Designing a minibinder against a Sporocytophaga DUF937 protein

The target was a DUF937 domain-containing protein from Sporocytophaga, or possibly one domain of it: MIDQILKIAKDNLGPVLQQKEQLNSQQIDKTMEVAGESFNGGLKSMASSGNVNQLLNLFNGKSDPEGKQNFSNSIMKKFVPSLASKLGIDEAKAQSIGNSVVPFLLDKFSTEGGQAKDSGDLLKKFGIGGVGSITEKIGGFFK

The starting design was a 65-residue minibinder: SKEEKMSLKELEEEKDKAQTLIIIMYMILRNDPGGEESERIREIARRQIRKARRLFRLIIEKKNN

The two are predicted to dock like this:
Amino acid sequence: MIDQILKIAKDNLGPVLQQKEQLNSQQIDKTMEVAGESFNGGLKSMASSGNVNQLLNLFNGKSDPEGKQNFSNSIMKKFVPSLASKLGIDEAKAQSIGNSVVPFLLDKFSTEGGQAKDSGDLLKKFGIGGVGSITEKIGGFFK
Amino acid sequence: SKEEKMSLKELEEEKDKAQTLIIIMYMILRNDPGGEESERIREIARRQIRKARRLFRLIIEKKNN
């Protein structure tokens, strides 16, 4: 799922990043790699802080401007220094890139979640198929 | 309890929310399993698992009545 969203982001934002930010193909690939890592890091921060309602709202595509801002800030906090380091660019440029990339990923993530009818459908979208309850299939993972 | 007074529809909705959170936290930890944040997420996920199991029992009871 995250890999699919990153491919869509590369296809739609790659030309913009090349023209506006003067990134070559290798730099765009690294940008998407950092974006994916920072996206998961942002999810991790939101979940660990106990913002479960904000996480549900984001994932289900429900309107929650505060939750979106909190999530965006969490991603940007990780994205900017990591991208600056990996590309050898200053943080102002990494911030500019993030301002294009992060909102796009947020919108695509909410779209994919909002299309799921229920948690069972969501489980299938993440490739955790088969018969049985979610607690049986993956509950042992959390021990 | 408050959950015992909920309608079948309300119980199903709350169970679905708990299950959605479990899936999201599984996805997060699969990609990044270590550290203090991961321990907090596992604790939260375990609470959601207990909640989902409790709600499932209540749903079965209401369907049998």

The site was mostly helical and largely nonpolar, taking in target Leu55, Leu56 and Phe59 and a run of hydrophobic residues from Leu122 to Phe142. Target Asn40, Lys44, Ser48 and Ser119 offered polar groups. The binder met this surface with helix 1 (including positions 16 to 31), a short loop and helix 2 (including positions 37 to 49).

All structures and outcomes here were computed, and none was verified in the laboratory. Each mutant was made from, and compared with, the best design so far, called the baseline.

1. The Tyr26Val mutant was predicted to bind the target less avidly than the baseline, which was the starting design. From helix 1, binder Tyr26 had rested against target Ile128, Ile138, Phe141 and Phe142. Valine kept only Ile138 and Phe142, suggesting that it was too short to span this patch. Binder Asp16 also lost its hydrogen bonds to target Ser119.

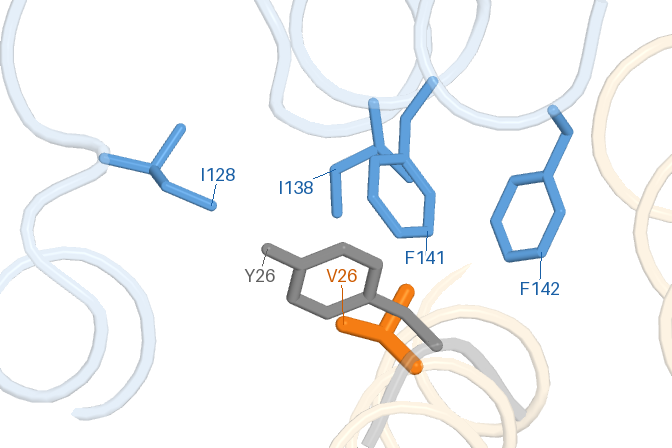
Tyr26Val beside target Ile128, Ile138, Phe141 and Phe142, with the old side chain gray, the new one orange and target residues blue. Here and below, any dashes link polar atoms that lie close in one sampled model; a bond that most other predictions lack is treated as absent in the text.

2. In the Tyr26Leu mutant, the binder's modelled hold on the target was weaker. Although longer than valine, leucine likewise missed target Ile128 and Phe141. Hydrophobic character alone was apparently not enough without the reach to cover the patch, and tyrosine stayed.

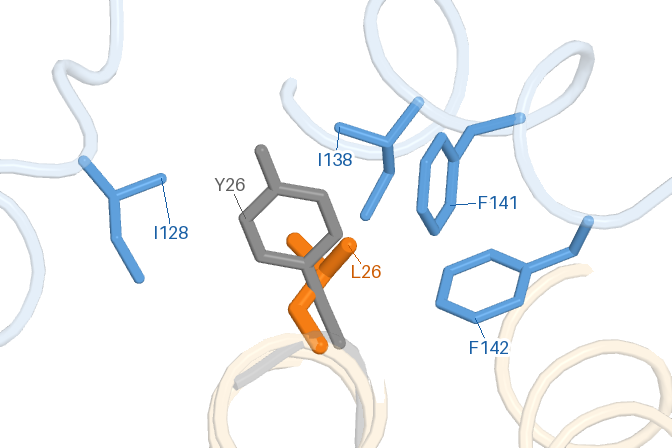
Tyr26Leu with target Ile128, Ile138, Phe141 and Phe142.

3. When the binder took on Ile23Lys, its predicted engagement with the target was impaired. Binder Ile23, in helix 1, had nestled among target Ser119, Leu122, Leu123, Phe126 and Ile134, whereas lysine met only Leu123. Removing a charge from water is costly, which probably made lysine a poor fit for this mostly oily pocket.

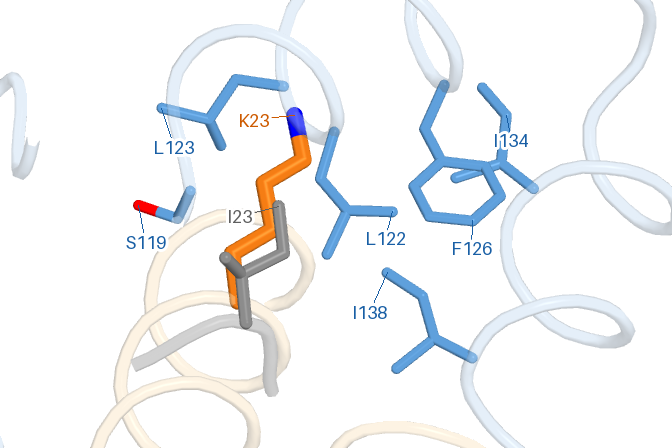
Ile23Lys among target Ser119, Leu122, Leu123, Phe126 and Ile134.

4. In silico, Lys17Arg + Ile28Gly + Arg40His lowered affinity sharply. Late in helix 1, binder Ile28 had lain against target Leu43 and Lys44 and made a backbone hydrogen bond to Asn40; glycine scarcely reached any of them. Binder Arg17 gained a hydrogen bond to target Asn53 but approached the like charge of target Lys62, while binder His40 bonded to the backbone of target Ser48. Glycine, which lacks a side chain and favors helices poorly, was a plausible cause, though it was not tested alone.

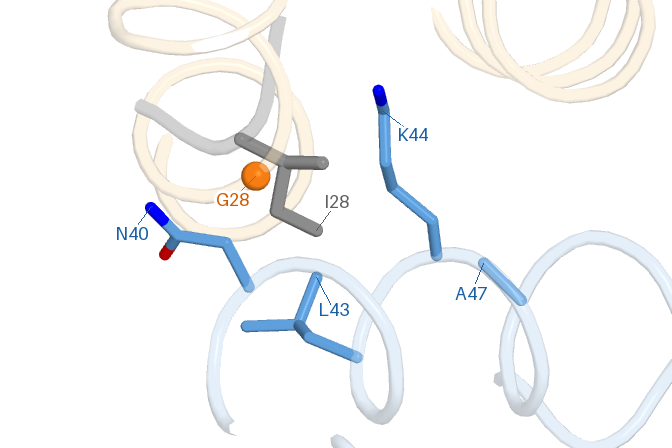
Ile28Gly with target Asn40, Leu43, Lys44 and Ala47.

5. Following Lys17Arg + Gln19Glu + Arg46Val, the complex was computed to be about equally stable, and the baseline stood. Binder Arg17 stayed against target Leu56 and added a hydrogen bond to Asn53. Binder Glu19 copied glutamine's contacts with target Ser119 and Ile134, while binder Val46 gave up a hydrogen bond to the backbone of target Phe142. Either each replacement mattered little or their effects cancelled.

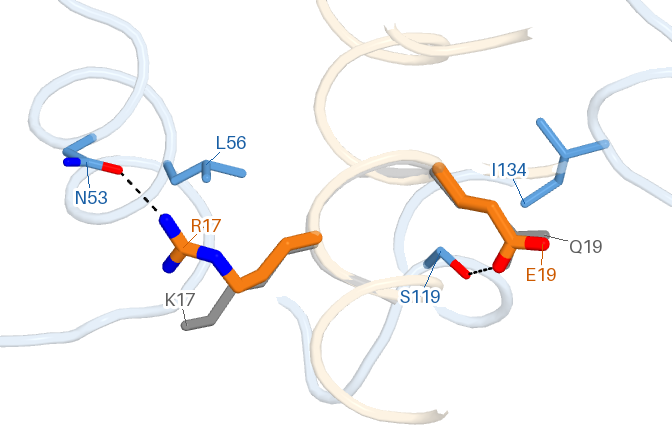
Gln19Glu and Lys17Arg with target Asn53, Leu56, Ser119 and Ile134.

6. With Ile28His + Arg40Thr + Ile49Leu, the predicted result was a large loss of binding. The mutant could not be placed reliably on the target, so only the old contacts offered clues. Binder Ile28 had leaned on target Leu43 and Lys44, and binder Ile49 on target Thr135, Gly139 and Phe142, while binder Arg40 had only grazed target Ser48. A polar ring at 28 or altered branching at 49 may have spoiled the fit.

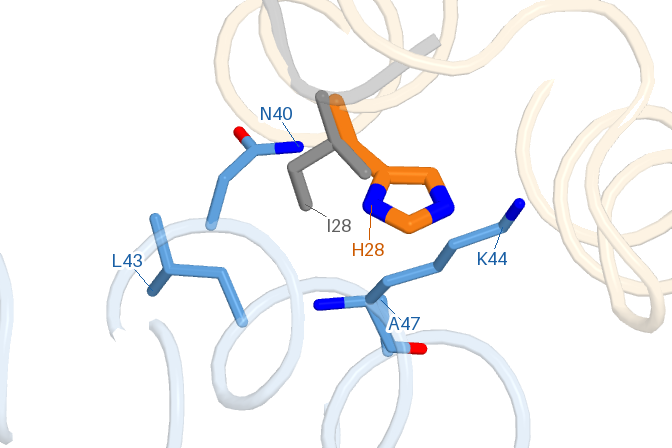
Ile28His laid onto the earlier design's pose, with target Asn40, Leu43, Lys44 and Ala47.

7. The Ile41Asp mutant was expected to bind far less avidly than the baseline. From helix 2, binder Ile41 had covered target Lys44, Ala47 and Ser48. No trustworthy bound structure emerged for the mutant. Despite the nearby positive charge, this spot seemed to need nonpolar bulk, perhaps because much of a lysine side chain is hydrocarbon.

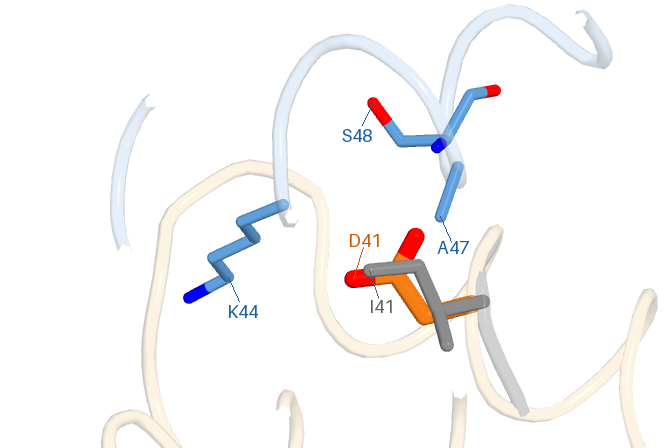
Ile41Asp laid onto the earlier design's pose, with target Lys44, Ala47 and Ser48.

8. In the Gln19His mutant, the binder's predicted hold on the target was stronger, and this design became the baseline. Binder Gln19, in helix 1, had hydrogen-bonded to target Ser119 and touched Ile134. Histidine kept only the Ile134 contact, and binder Thr20 parted from target Phe59. The contacts did not explain the gain.

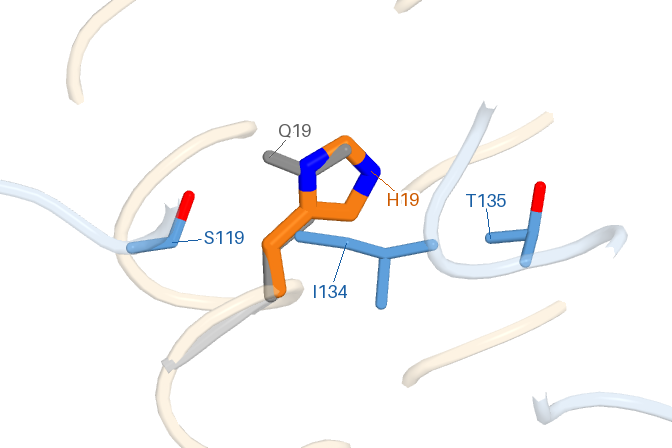
Gln19His with target Ser119, Ile134 and Thr135.

9. When the binder took on Ile23Ala + Tyr26Arg + Asp32Met, its computed engagement was severely impaired, and its position on the target became uncertain. Alanine removed most of the side chain that had met target Leu122, Leu123 and Phe126, and arginine put a charge where tyrosine had faced target Phe141 and Phe142. In the binder's loop, methionine could not reproduce the salt bridge from Asp32 to target Lys44. Any of these could have contributed.

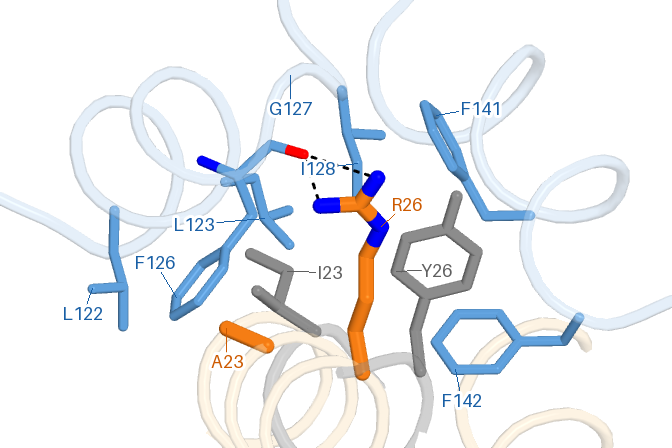
Ile23Ala and Tyr26Arg with target Leu122, Leu123, Phe126, Ile128, Phe141 and Phe142.

10. In silico, Lys17Ile lowered affinity for the target. Binder Lys17 had lain against target Leu56, which isoleucine hardly reached, and binder Leu21 lost touch with target Leu55. New contacts elsewhere, such as binder Arg42 with target Phe141, evidently did not compensate. Since arginine had also reached Leu56, length seemed more useful at 17 than hydrophobicity.

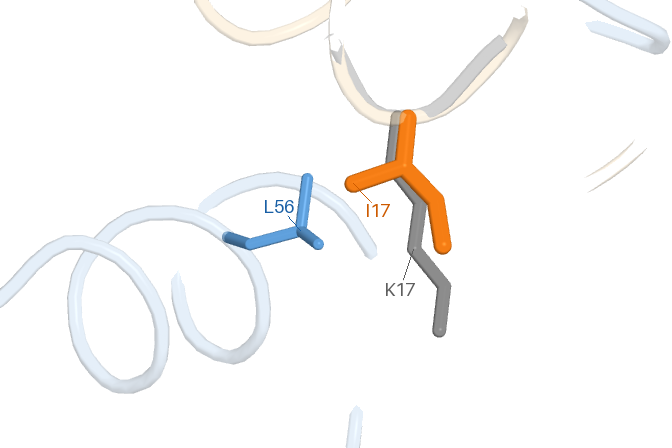
Lys17Ile beside target Leu56.

11. Following Ile23Val + Ile41Glu + Ala45Leu, the modelled complex was much less stable. Binder Val23 retained only target Leu123 from its pocket. Binder Glu41 formed a salt bridge with target Lys44 but left Ala47, and binder Leu45 met target Ala47 and Ser48, whereas alanine had met Phe142. The whole binder shifted, making blame hard to assign, but the new salt bridge did not rescue it.

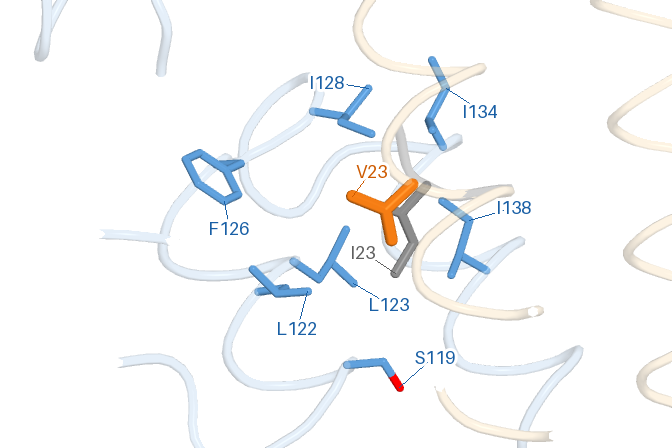
Ile23Val among target Leu122, Leu123, Phe126, Ile134 and Ile138.

12. With Ile24Tyr, the expected result was a loss of binding. Binder Ile24, in helix 1, had contacted target Leu55, Phe59 and Leu122, and tyrosine exchanged Leu122 for Phe126. That swap did not by itself explain the loss; the bulky ring or its hydroxyl may have sat poorly in these nonpolar surroundings.

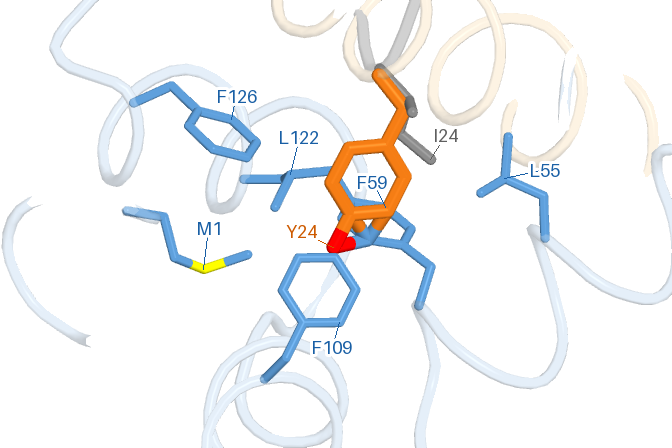
Ile24Tyr with target Leu55, Phe59, Phe109, Leu122 and Phe126.

13. The Ile24Val + Ile28Ser + Asn31Gln mutant was predicted to bind far less avidly than the baseline, and gave no dependable bound arrangement. Valine shortened the side chain facing target Leu55 and Phe59, and serine put a small polar group opposite target Leu43. Binder Asn31 had only brushed target Asn40 in this baseline. Lost hydrophobic packing was a reasonable inference, consistent with the earlier mutants that replaced binder Ile28.

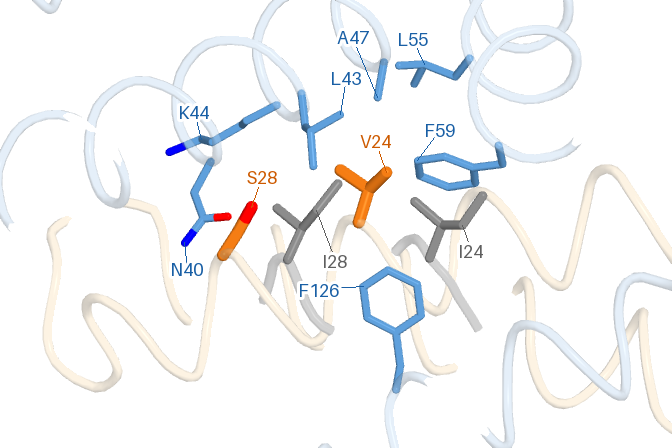
Ile24Val and Ile28Ser with target Leu43, Lys44, Leu55, Phe59 and Phe126.

14. In the Ile22Phe + Leu29Phe + Ile44Asp mutant, the binder's computed hold was much weaker. Binder Phe22 kept target Ile138 and added Phe141, while binder Phe29 kept target Phe141 but lost Phe142. Binder Asp44 made no lasting contact where isoleucine had touched target Ser48. The binder moved on the site and its Ile23 left target Phe126, possibly because the new rings crowded the interface.

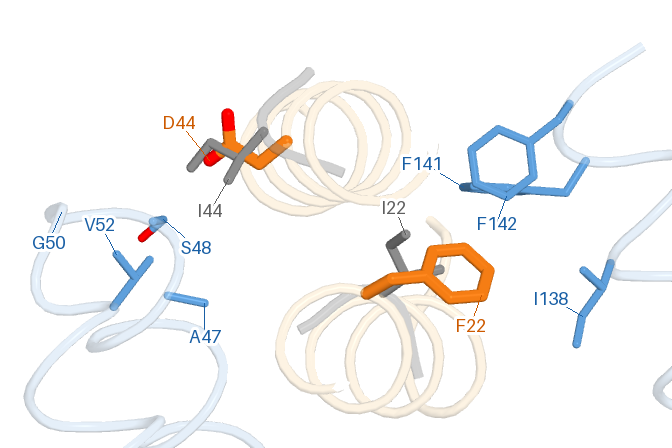
Ile22Phe and Ile44Asp with target Ala47, Ser48, Ile138, Phe141 and Phe142.

15. When the binder took on Asp16Asn + Thr20Met + Ile23Leu, its predicted engagement was enhanced, and all three replacements joined His19 in the baseline. Binder Asn16 gave up aspartate's contacts, including hydrogen bonds to target Ser119. Binder Met20 kept target Leu56 and traded Leu122 for Phe59 and Asn60. Binder Leu23 kept target Leu122, Phe126 and Ile134, exchanging Ser119 and Leu123 for Ile138, and binder Ile24 newly reached target Phe109 and Phe126. Better nonpolar packing may have outweighed the lost hydrogen bonds, but no replacement could be credited alone.

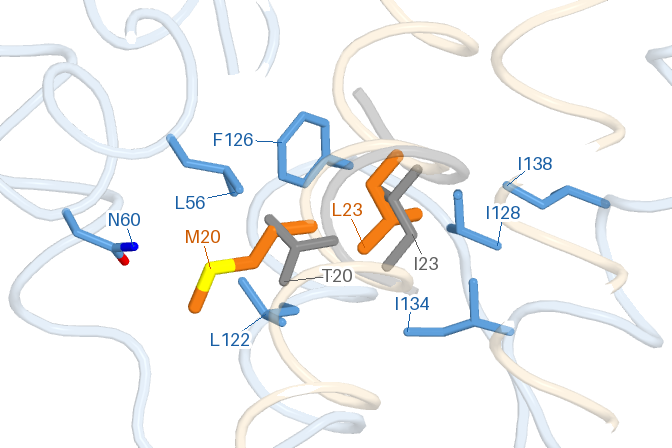
Ile23Leu and Thr20Met with target Leu56, Asn60, Leu122, Phe126, Ile134 and Ile138.

16. In silico, Tyr26Met left affinity about the same, so tyrosine was retained. Unlike valine and leucine in the starting design, methionine preserved the contacts with target Ile128, Ile138, Phe141 and Phe142. Position 26 therefore appeared to need reach across the patch more than an aromatic ring or a hydroxyl.

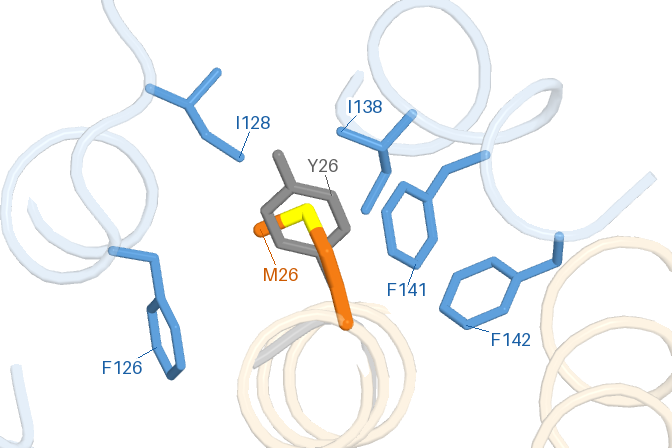
Tyr26Met with target Phe126, Ile128, Ile138, Phe141 and Phe142.

The best design overall was mutant 15, which carried Asp16Asn + Gln19His + Thr20Met + Ile23Leu and was predicted to bind better than the start, with a confidently modelled interface: SKEEKMSLKELEEEKNKAHMLILIMYMILRNDPGGEESERIREIARRQIRKARRLFRLIIEKKNN

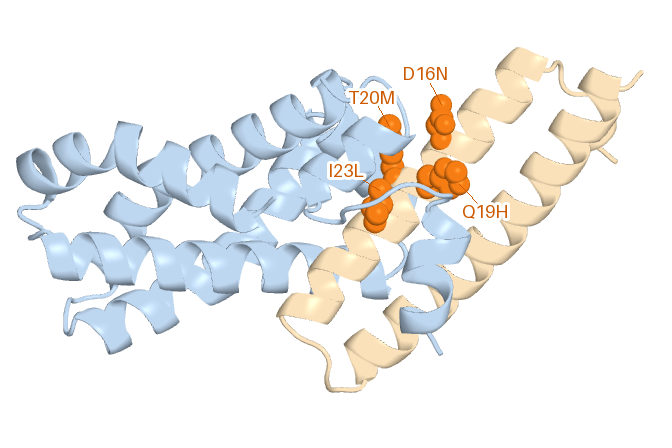
The final complex, with the target pale blue, the binder pale orange and side chains that differ from the start as orange spheres.

Against this target, the predictions favored a broad nonpolar face on binder helix 1. Position 23 suited leucine or isoleucine against target Leu122, Phe126 and Ile134, and position 24 suited isoleucine against target Leu55 and Phe59. Position 26 called for tyrosine or methionine, long enough to reach both target Ile128 and Phe141. Histidine was preferred to glutamine at 19, and a long side chain such as lysine to isoleucine at 17. The case for methionine at 20 and isoleucine at 28 rested only on combined replacements.

Beyond that helix, the favored design kept binder Ile41 against target Lys44, Ala47 and Ser48. It also retained the salt bridge from binder Asp32 to target Lys44, and binder Ala45 and Ile49 against target Phe142, although these were never changed alone. The predictions argued against lysine at 23, tyrosine at 24, shorter branched side chains at 26 and an acid at 41. Less certainly, they disfavored small or polar residues at 28 and added aromatic bulk at 22 and 29.